Interviewer: The target is CNL1, a subunit of biogenesis of lysosome-related organelles complex 1, from Cyberlindnera: MPEFRFRTAQRPDIHPLELVVQSVVGDSLEVLSTHLQTVHESQVVLIARIKAIDEKVKRWQSQAEIDTDVKAMEERLSLVKKRLMVLLDRLDVIEARVKRQMVT

The starting binder is a nanobody: QVQLVESGGGLVQAGGSLRLSCAASGFTVSKYLMRWYRQAPGKEREWVAAIWAGSDDTYYADSVKGRFTISRDNAKNTVYLQMNSLKPEDTAVYYCNVLLSVPGSPAGFYWGQGTQVTVSA

Predicted structure:
Amino acid sequence: MPEFRFRTAQRPDIHPLELVVQSVVGDSLEVLSTHLQTVHESQVVLIARIKAIDEKVKRWQSQAEIDTDVKAMEERLSLVKKRLMVLLDRLDVIEARVKRQMVT
Amino acid sequence: QVQLVESGGGLVQAGGSLRLSCAASGFTVSKYLMRWYRQAPGKEREWVAAIWAGSDDTYYADSVKGRFTISRDNAKNTVYLQMNSLKPEDTAVYYCNVLLSVPGSPAGFYWGQGTQVTVSA
């Protein structure tokens, strides 16, 4: 089956264009993998920052005199968490696609 | 070395209950967003539940709300998924997951090997 793509009658040769295409695809996947690593690192930092904000909000909740403002902040923080979980799902899909192509 | 090990799966009748465990090593579960996912044969992996770092805030997919509860035991460095009122549709391999970066390991998603849950009609 692989031999049907392009062969001469006398001997099989790998066409030079095929070698160039393989190199370009490999280089592009390597660059994408590097960018995914950077995205993973930034998202870990974002999760850590959200954790720190959560801890501050919890301390403020134990102080009754600012309940209204703290409740509004909690609602905004909940929205941010939901949005980040959606983005993490999308990142998982992209990573799975990249890993599959890098193995082949 | 980051490791996640799921356990507690098995065969159960519809309407029954199971508690899954995700034991973690190489990182502290309370510092990170911990999630449960599941994958049925021939289907895409789907998100089930999450517990956020530093707080006890929990989030659930609509299909499991009111039936499943995620929790964390920081002393055992373990995350749980209590599954009640199980349905045949809950049959899947269940995975725990974390996105982290620790010295000596690449930043990225880390998954356990999964634990099979089978709910018979």

What is the site like?

Designer: It spans two helical stretches of the target, Gln37 to Lys58 and Ser78 to Arg100. Hydrophobic residues such as Val44, Ile47, Met85 and Leu88 lie among charged ones such as Asp54, Lys81 and Asp92. Numbering runs sequentially along each chain, without an antibody scheme. Every structure and binding effect here is computed, not measured. Each variant is compared with the baseline, the best design so far. Initially that is the starting nanobody, which has no reliable placement on the target.

Interviewer: What does W52F/G54E, in CDR2, do?

Designer: It is predicted to diminish binding, so the baseline stays. It shrinks an aromatic ring and puts an acid in place of a flexible glycine. Neither design has a dependable pose, so contacts cannot explain the difference.

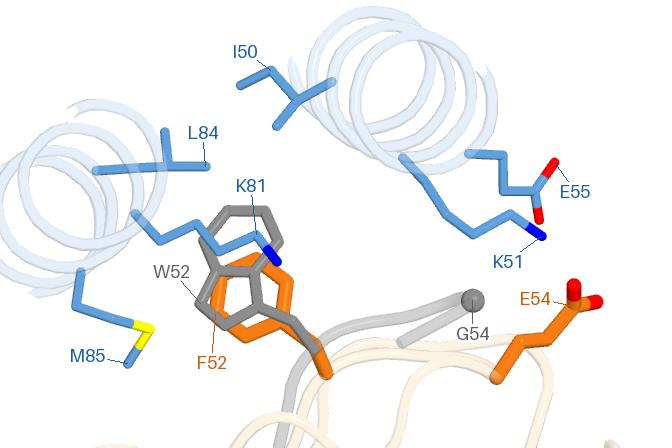
W52F/G54E, with old side chains gray, new ones orange, and target residues, including Ile50, Lys51 and Met85, blue. Here and below, any dashes link polar atoms that lie close in one sampled model; the description keeps to bonds found in a majority of the models.

Interviewer: And A53P/P106R, in CDR2 and CDR3?

Designer: That pair is predicted to boost binding and becomes the baseline. A defined pose emerges, with binder Pro53 against target Ile47 and Lys51, and binder Arg106 touching and hydrogen-bonding to target Gln37. Proline may steady CDR2, while arginine offers reach and hydrogen-bond donors, but neither can be credited alone.

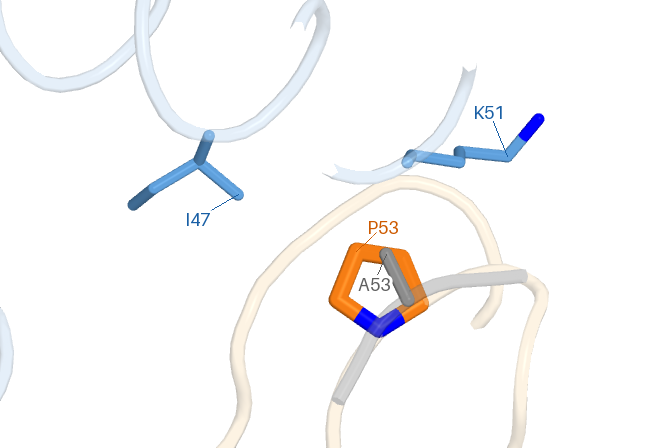
A53P beside target Ile47 and Lys51.

Interviewer: What about G54D/R106S, in the same loops?

Designer: It is predicted to diminish binding sharply and is dropped. The pose becomes uncertain again. Binder Gly54 grazes target Lys51 and Glu55 in the baseline, so an aspartate might crowd that spot or repel the glutamate. Serine is probably too short to reach target Gln37 as arginine does.

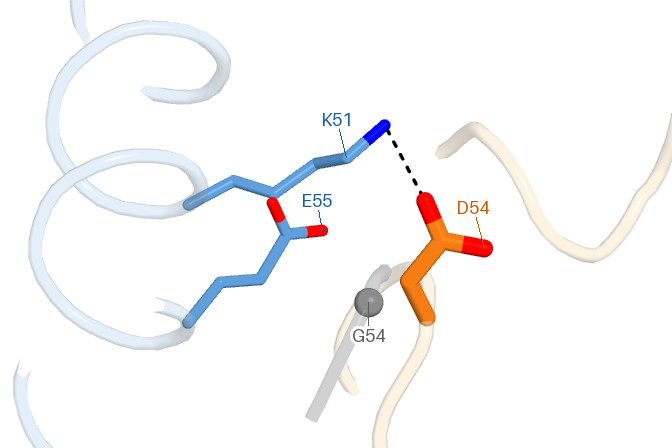
G54D near target Lys51 and Glu55.

Interviewer: How does L99Y, in CDR3, fare?

Designer: This single substitution is predicted to boost binding greatly, and it is carried forward. The binder's leucine touches target His40, Gln43 and Val44. Tyrosine keeps those contacts, extends to target Ile47 and Leu88, and hydrogen-bonds to His40. Its ring seems to bridge the helices while also offering a polar tip. Elsewhere, binder Leu33 and Ala50 meet target Met85, and binder Tyr32 meets target Val44. The binder does lose Arg106's hydrogen bond and Ala107's contact with target Glu41.

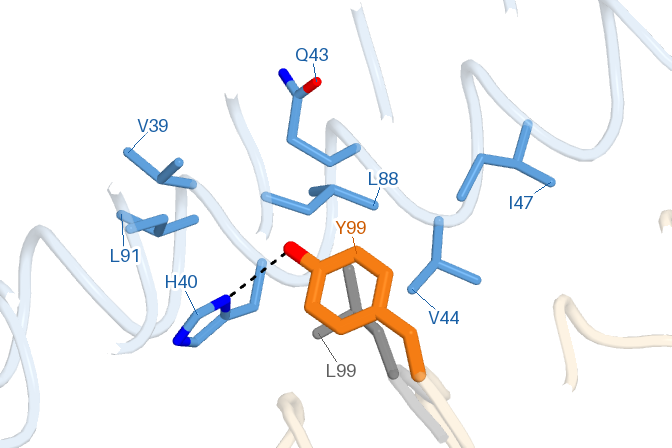
L99Y among target His40, Gln43, Val44, Ile47 and Leu88.

Interviewer: What happens with D57W/S101P, in CDR2 and CDR3?

Designer: Predicted binding is much diminished, and the baseline stands. No convincing pose remains. Binder Asp57 forms salt bridges with target Lys58 and Lys81, despite lying near target Asp54, and tryptophan cannot replace them. Binder Ser101 rests on target Val44, where proline might distort the loop. Either change could be responsible.

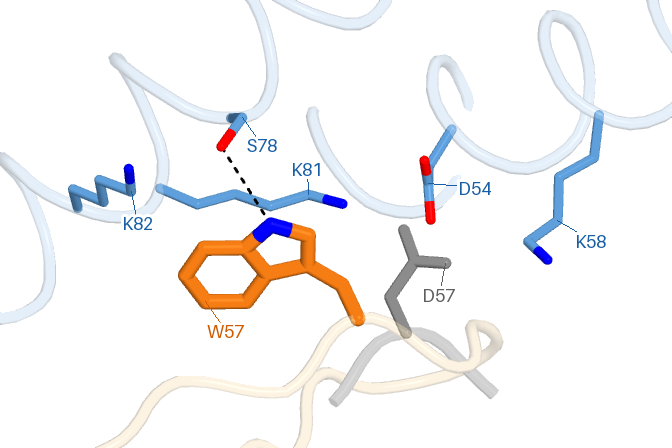
D57W with target Asp54, Lys58 and Lys81.

Interviewer: And A50K/S101V, also in CDR2 and CDR3?

Designer: This variant is predicted to diminish binding severely and is discarded, with no trustworthy placement. Binder Ala50 sits against target Met85, a hydrophobic neighbour that probably suits a long, charged lysine poorly. Branched valine may also fit less easily than the binder's serine beside target Val44.

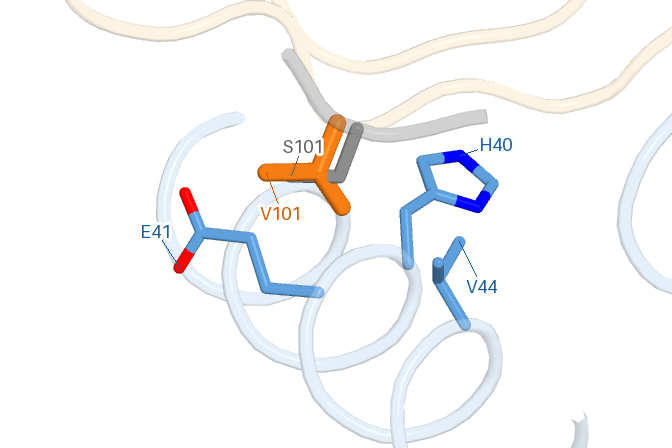
S101V laid onto the earlier design's pose, near target His40, Glu41 and Val44.

Interviewer: What about a proline in each of those loops, G54P/R106P?

Designer: Together they are predicted to diminish binding, so neither stays. Binder Pro54 makes fuller contact with target Glu55 than glycine does, but binder Pro106 only brushes target Gln37. Contacts also shift elsewhere: binder Trp52 gains target Leu84, for instance, while binder Leu33 and Pro53 leave target Ile47. Stiffer loops may seat the nanobody less well.

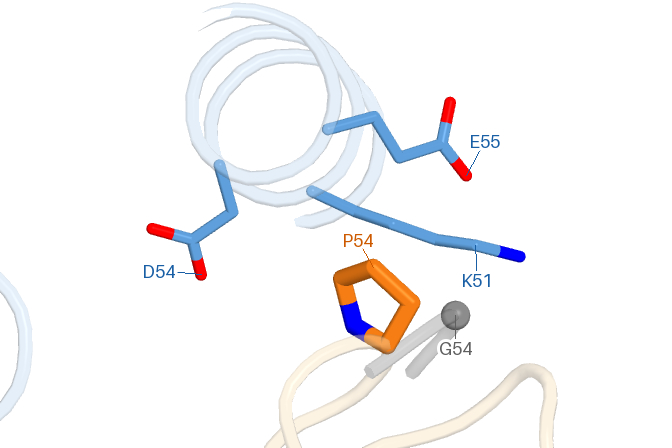
G54P beside target Lys51, Asp54 and Glu55.

Interviewer: How about Y32F/Y59G, in CDR1 and CDR2?

Designer: The pair is predicted to diminish binding greatly and is set aside. Its pose is unresolved. In the baseline, binder Tyr32 touches target Val44, and binder Tyr59 lies across target Lys81, Lys82 and Met85. Y32F removes only a hydroxyl, whereas Y59G removes a whole side chain, making it the likelier cause.

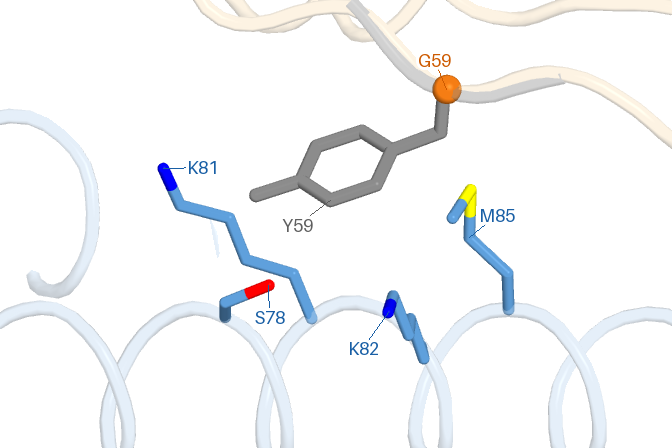
Y59G laid onto the earlier design's pose, with target Ser78, Lys81, Lys82 and Met85.

Interviewer: And K31A/Y59F, in those same loops?

Designer: These are predicted to boost binding, and both join the baseline. Binder Phe59 keeps the tyrosine's contacts and adds target Ser78. A ring can lie against methionine and the hydrocarbon stems of lysines without needing a hydroxyl. Binder position 31 makes no stable target contact before or after, though removing its charge could still contribute.

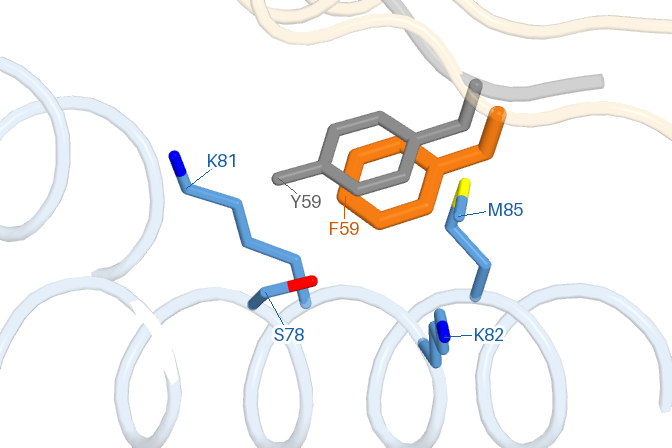
Y59F beside target Ser78, Lys81, Lys82 and Met85.

Interviewer: What does R35Y/F59W, again in CDR1 and CDR2, do?

Designer: It is predicted to diminish binding steeply, leaving the baseline in place. The variant cannot be positioned reliably. Tyrosine cannot make binder Arg35's salt bridge to target Asp89, and tryptophan may be too bulky for the phenylalanine's spot by target Lys82 and Met85. Their effects cannot be separated.

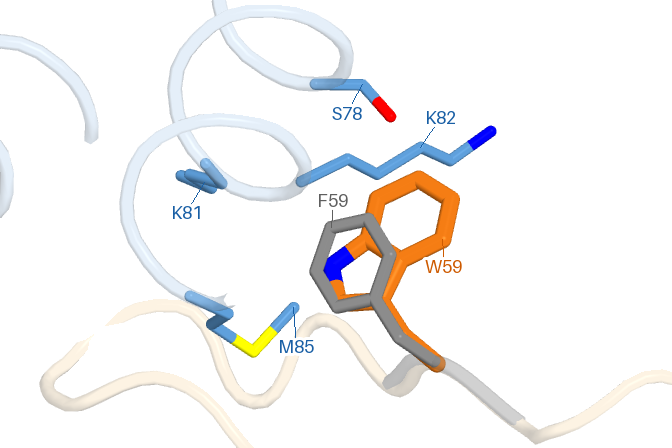
F59W laid onto the earlier design's pose, near target Ser78, Lys81, Lys82 and Met85.

Interviewer: What about S55Y/F109T, in CDR2 and CDR3?

Designer: Predicted binding is diminished, so both are dropped. Binder Ser55 hydrogen-bonds to target Asp54 and Lys81, whereas tyrosine instead leans on target Glu55 and Lys58. Binder Phe109 touches target His40, Leu88 and Asp92, while threonine keeps only Asp92, adding a hydrogen bond. Binder Arg35 switches from target Asp89 to Asp92, and binder Arg106 gains hydrogen bonds, but these apparently do not compensate.

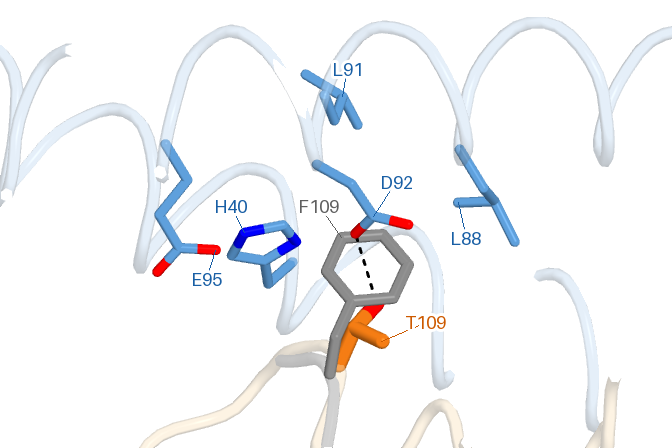
F109T with target His40, Leu88, Leu91 and Asp92.

Interviewer: And Y32F by itself?

Designer: It is predicted to leave binding essentially unchanged, and the baseline keeps tyrosine. Either ring touches target Val44, so the hydroxyl seems dispensable. That also points to Y59G as the trouble in Y32F/Y59G.

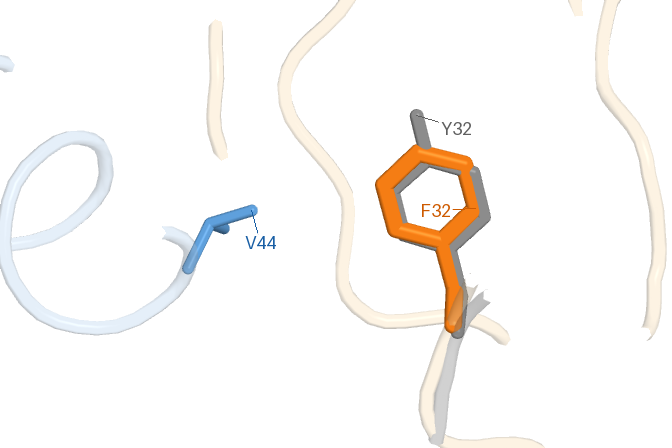
Y32F beside target Val44.

Interviewer: How does S55K/Y99R fare?

Designer: It is predicted to diminish binding drastically and is not kept. There is no credible pose. Lysine replaces the binder serine that bonds to target Asp54 and Lys81, and could repel the latter. Arginine replaces the CDR3 ring, potentially bringing charge against target Val44, Ile47 and Leu88.

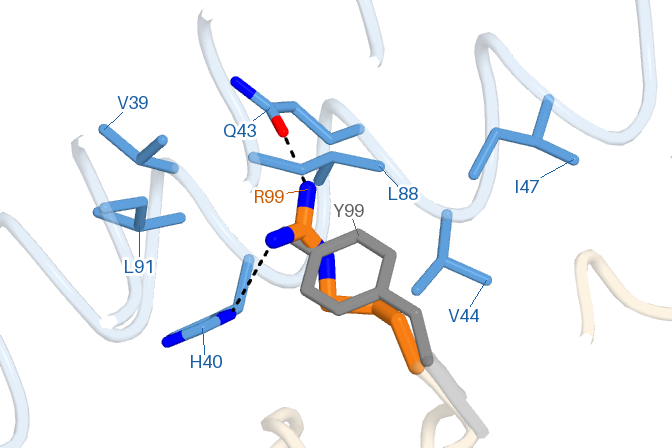
Y99R among target His40, Val44, Ile47 and Leu88.

Interviewer: What about Y99L/S101N, both in CDR3?

Designer: This pair is predicted to diminish binding heavily, so the baseline holds. Binder Leu99 still touches target His40, Gln43 and Val44, but loses Ile47, Leu88 and the hydrogen bond. Binder Asn101 touches target Val44 as serine does, while binder Arg35 and Tyr37 lose interactions with target Asp89. The result mirrors L99Y, suggesting that the missing tyrosine matters, although asparagine may contribute.

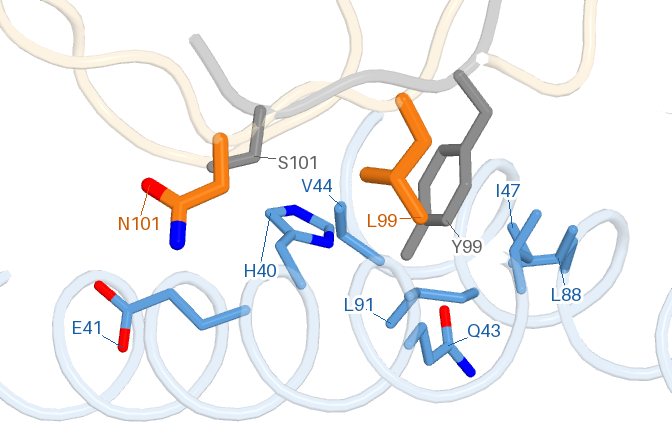
Y99L/S101N with target His40, Gln43, Val44, Ile47 and Leu88.

Interviewer: And R35S/L100A, in CDR1 and CDR3?

Designer: That variant is predicted to boost binding and becomes the baseline. Binder Ser35 gives up the salt bridge to target Asp89 and merely grazes target Met85. Binder position 100 only skims target Val44 either way. In the binder's framework, Tyr37 lets go of target Asp89, but Glu44 gains contact with target Val93 and salt bridges to target Arg97 and Arg100. The smaller side chains may let the framework settle against that helix.

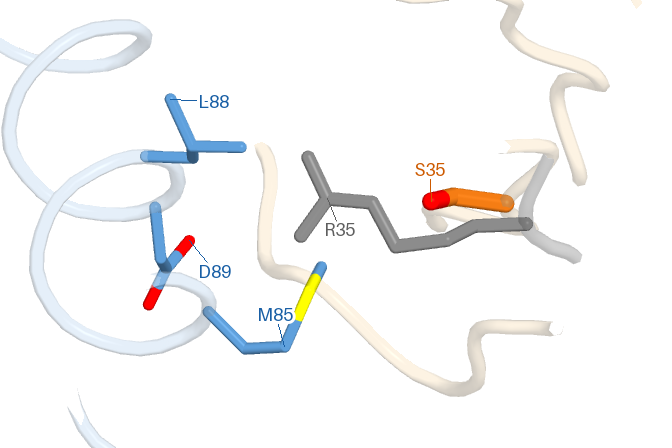
R35S near target Met85, Leu88 and Asp89.

Interviewer: What happens with F59L/A100P?

Designer: It is predicted to diminish binding sharply and is rejected. Local contacts explain little: binder Leu59 touches target Lys81 and Lys82 as phenylalanine does, and binder Pro100 meets target Val44 more fully. However, binder Glu44 loses target Val93 and Arg97, and binder Leu33 loses target Ile47, while binder Tyr37 gains target Met85 and Asp89. That suggests the nanobody shifts unfavorably.

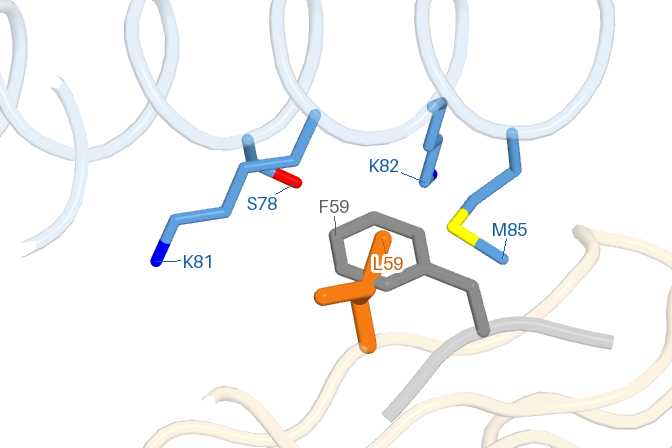
F59L beside target Ser78, Lys81, Lys82 and Met85.

Interviewer: How about exchanging the CDR3 rings with Y99F/F109Y?

Designer: The exchange is predicted to diminish binding greatly and is not retained. The placement becomes unreliable. Binder position 99 loses the hydroxyl that probably bonds to target His40. Binder position 109, which contacts target His40, Leu88, Leu91 and Asp92, gains one that may be awkward to bury. Either could matter.

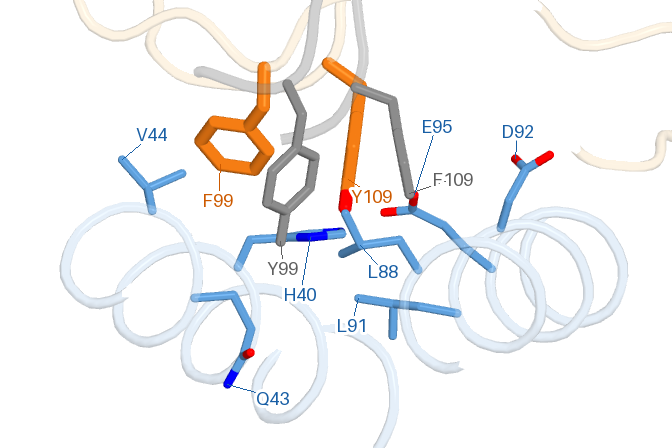
Y99F/F109Y laid onto the earlier design's pose, with target His40, Leu88, Leu91 and Asp92.

Interviewer: And Y99S/F109I?

Designer: Predicted binding is severely diminished, and the baseline remains. No clear pose emerges. Both binder rings that meet target His40 and Leu88 are gone. Serine is probably too short to span the helices, and isoleucine, though hydrophobic, lacks phenylalanine's flat face.

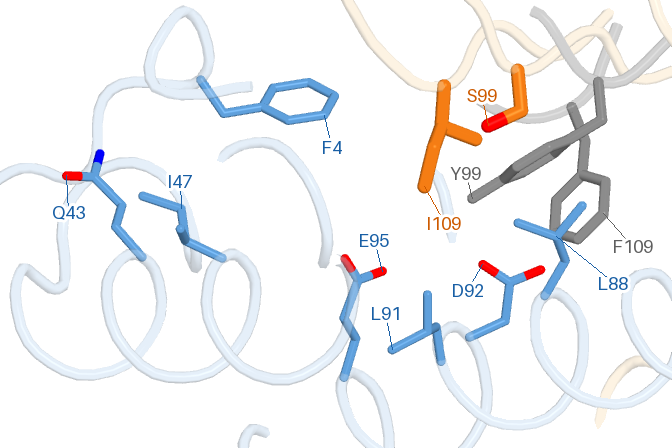
Y99S/F109I near target Gln43, Ile47, Leu88, Leu91 and Asp92.

Interviewer: Which design is best overall?

Designer: The one carrying K31A/R35S/A53P/Y59F/L99Y/L100A/P106R. Together these are predicted to boost binding greatly over the start, with a confidently modelled interface. Its sequence is: QVQLVESGGGLVQAGGSLRLSCAASGFTVSAYLMSWYRQAPGKEREWVAAIWPGSDDTFYADSVKGRFTISRDNAKNTVYLQMNSLKPEDTAVYYCNVYASVPGSRAGFYWGQGTQVTVSA

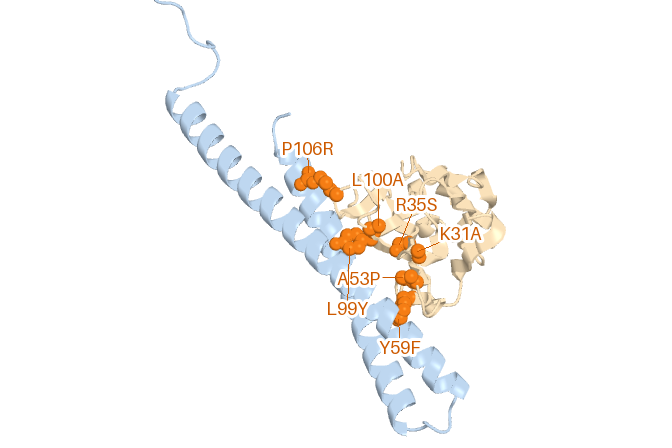
The final complex, with the target pale blue, the binder pale orange, and side chains that differ from the start as orange spheres.

Interviewer: So what does this target want from a binder?

Designer: The predictions favor aromatic rings bridging its helices. The clearest case is binder Tyr99, which hydrogen-bonds to target His40 and reaches Ile47 and Leu88, with binder Phe109 alongside. Binder Leu33, Trp47, Ala50 and Trp52 gather around target Met85, and binder Phe59 lies on target Lys81 and Lys82.

Around that core, they favor matched polar groups: binder Ser55 and Asp57 at target Lys81, binder Arg106 at target Gln37, binder Arg45 at target Asp92, and binder Glu44 at target Arg97 and Arg100. Binder Pro53 and small residues at 35 and 100 also belong to favored variants.

Interviewer: And what should a binder avoid?

Designer: Most of that evidence comes from paired substitutions, so individual blame is tentative. On the binder, the predictions favor keeping Gly54, Ser55, Asp57 and Ser101, and avoiding lysine at 50. They disfavor glycine, leucine or tryptophan at 59, and replacing Tyr99 or Phe109, even by exchanging their rings.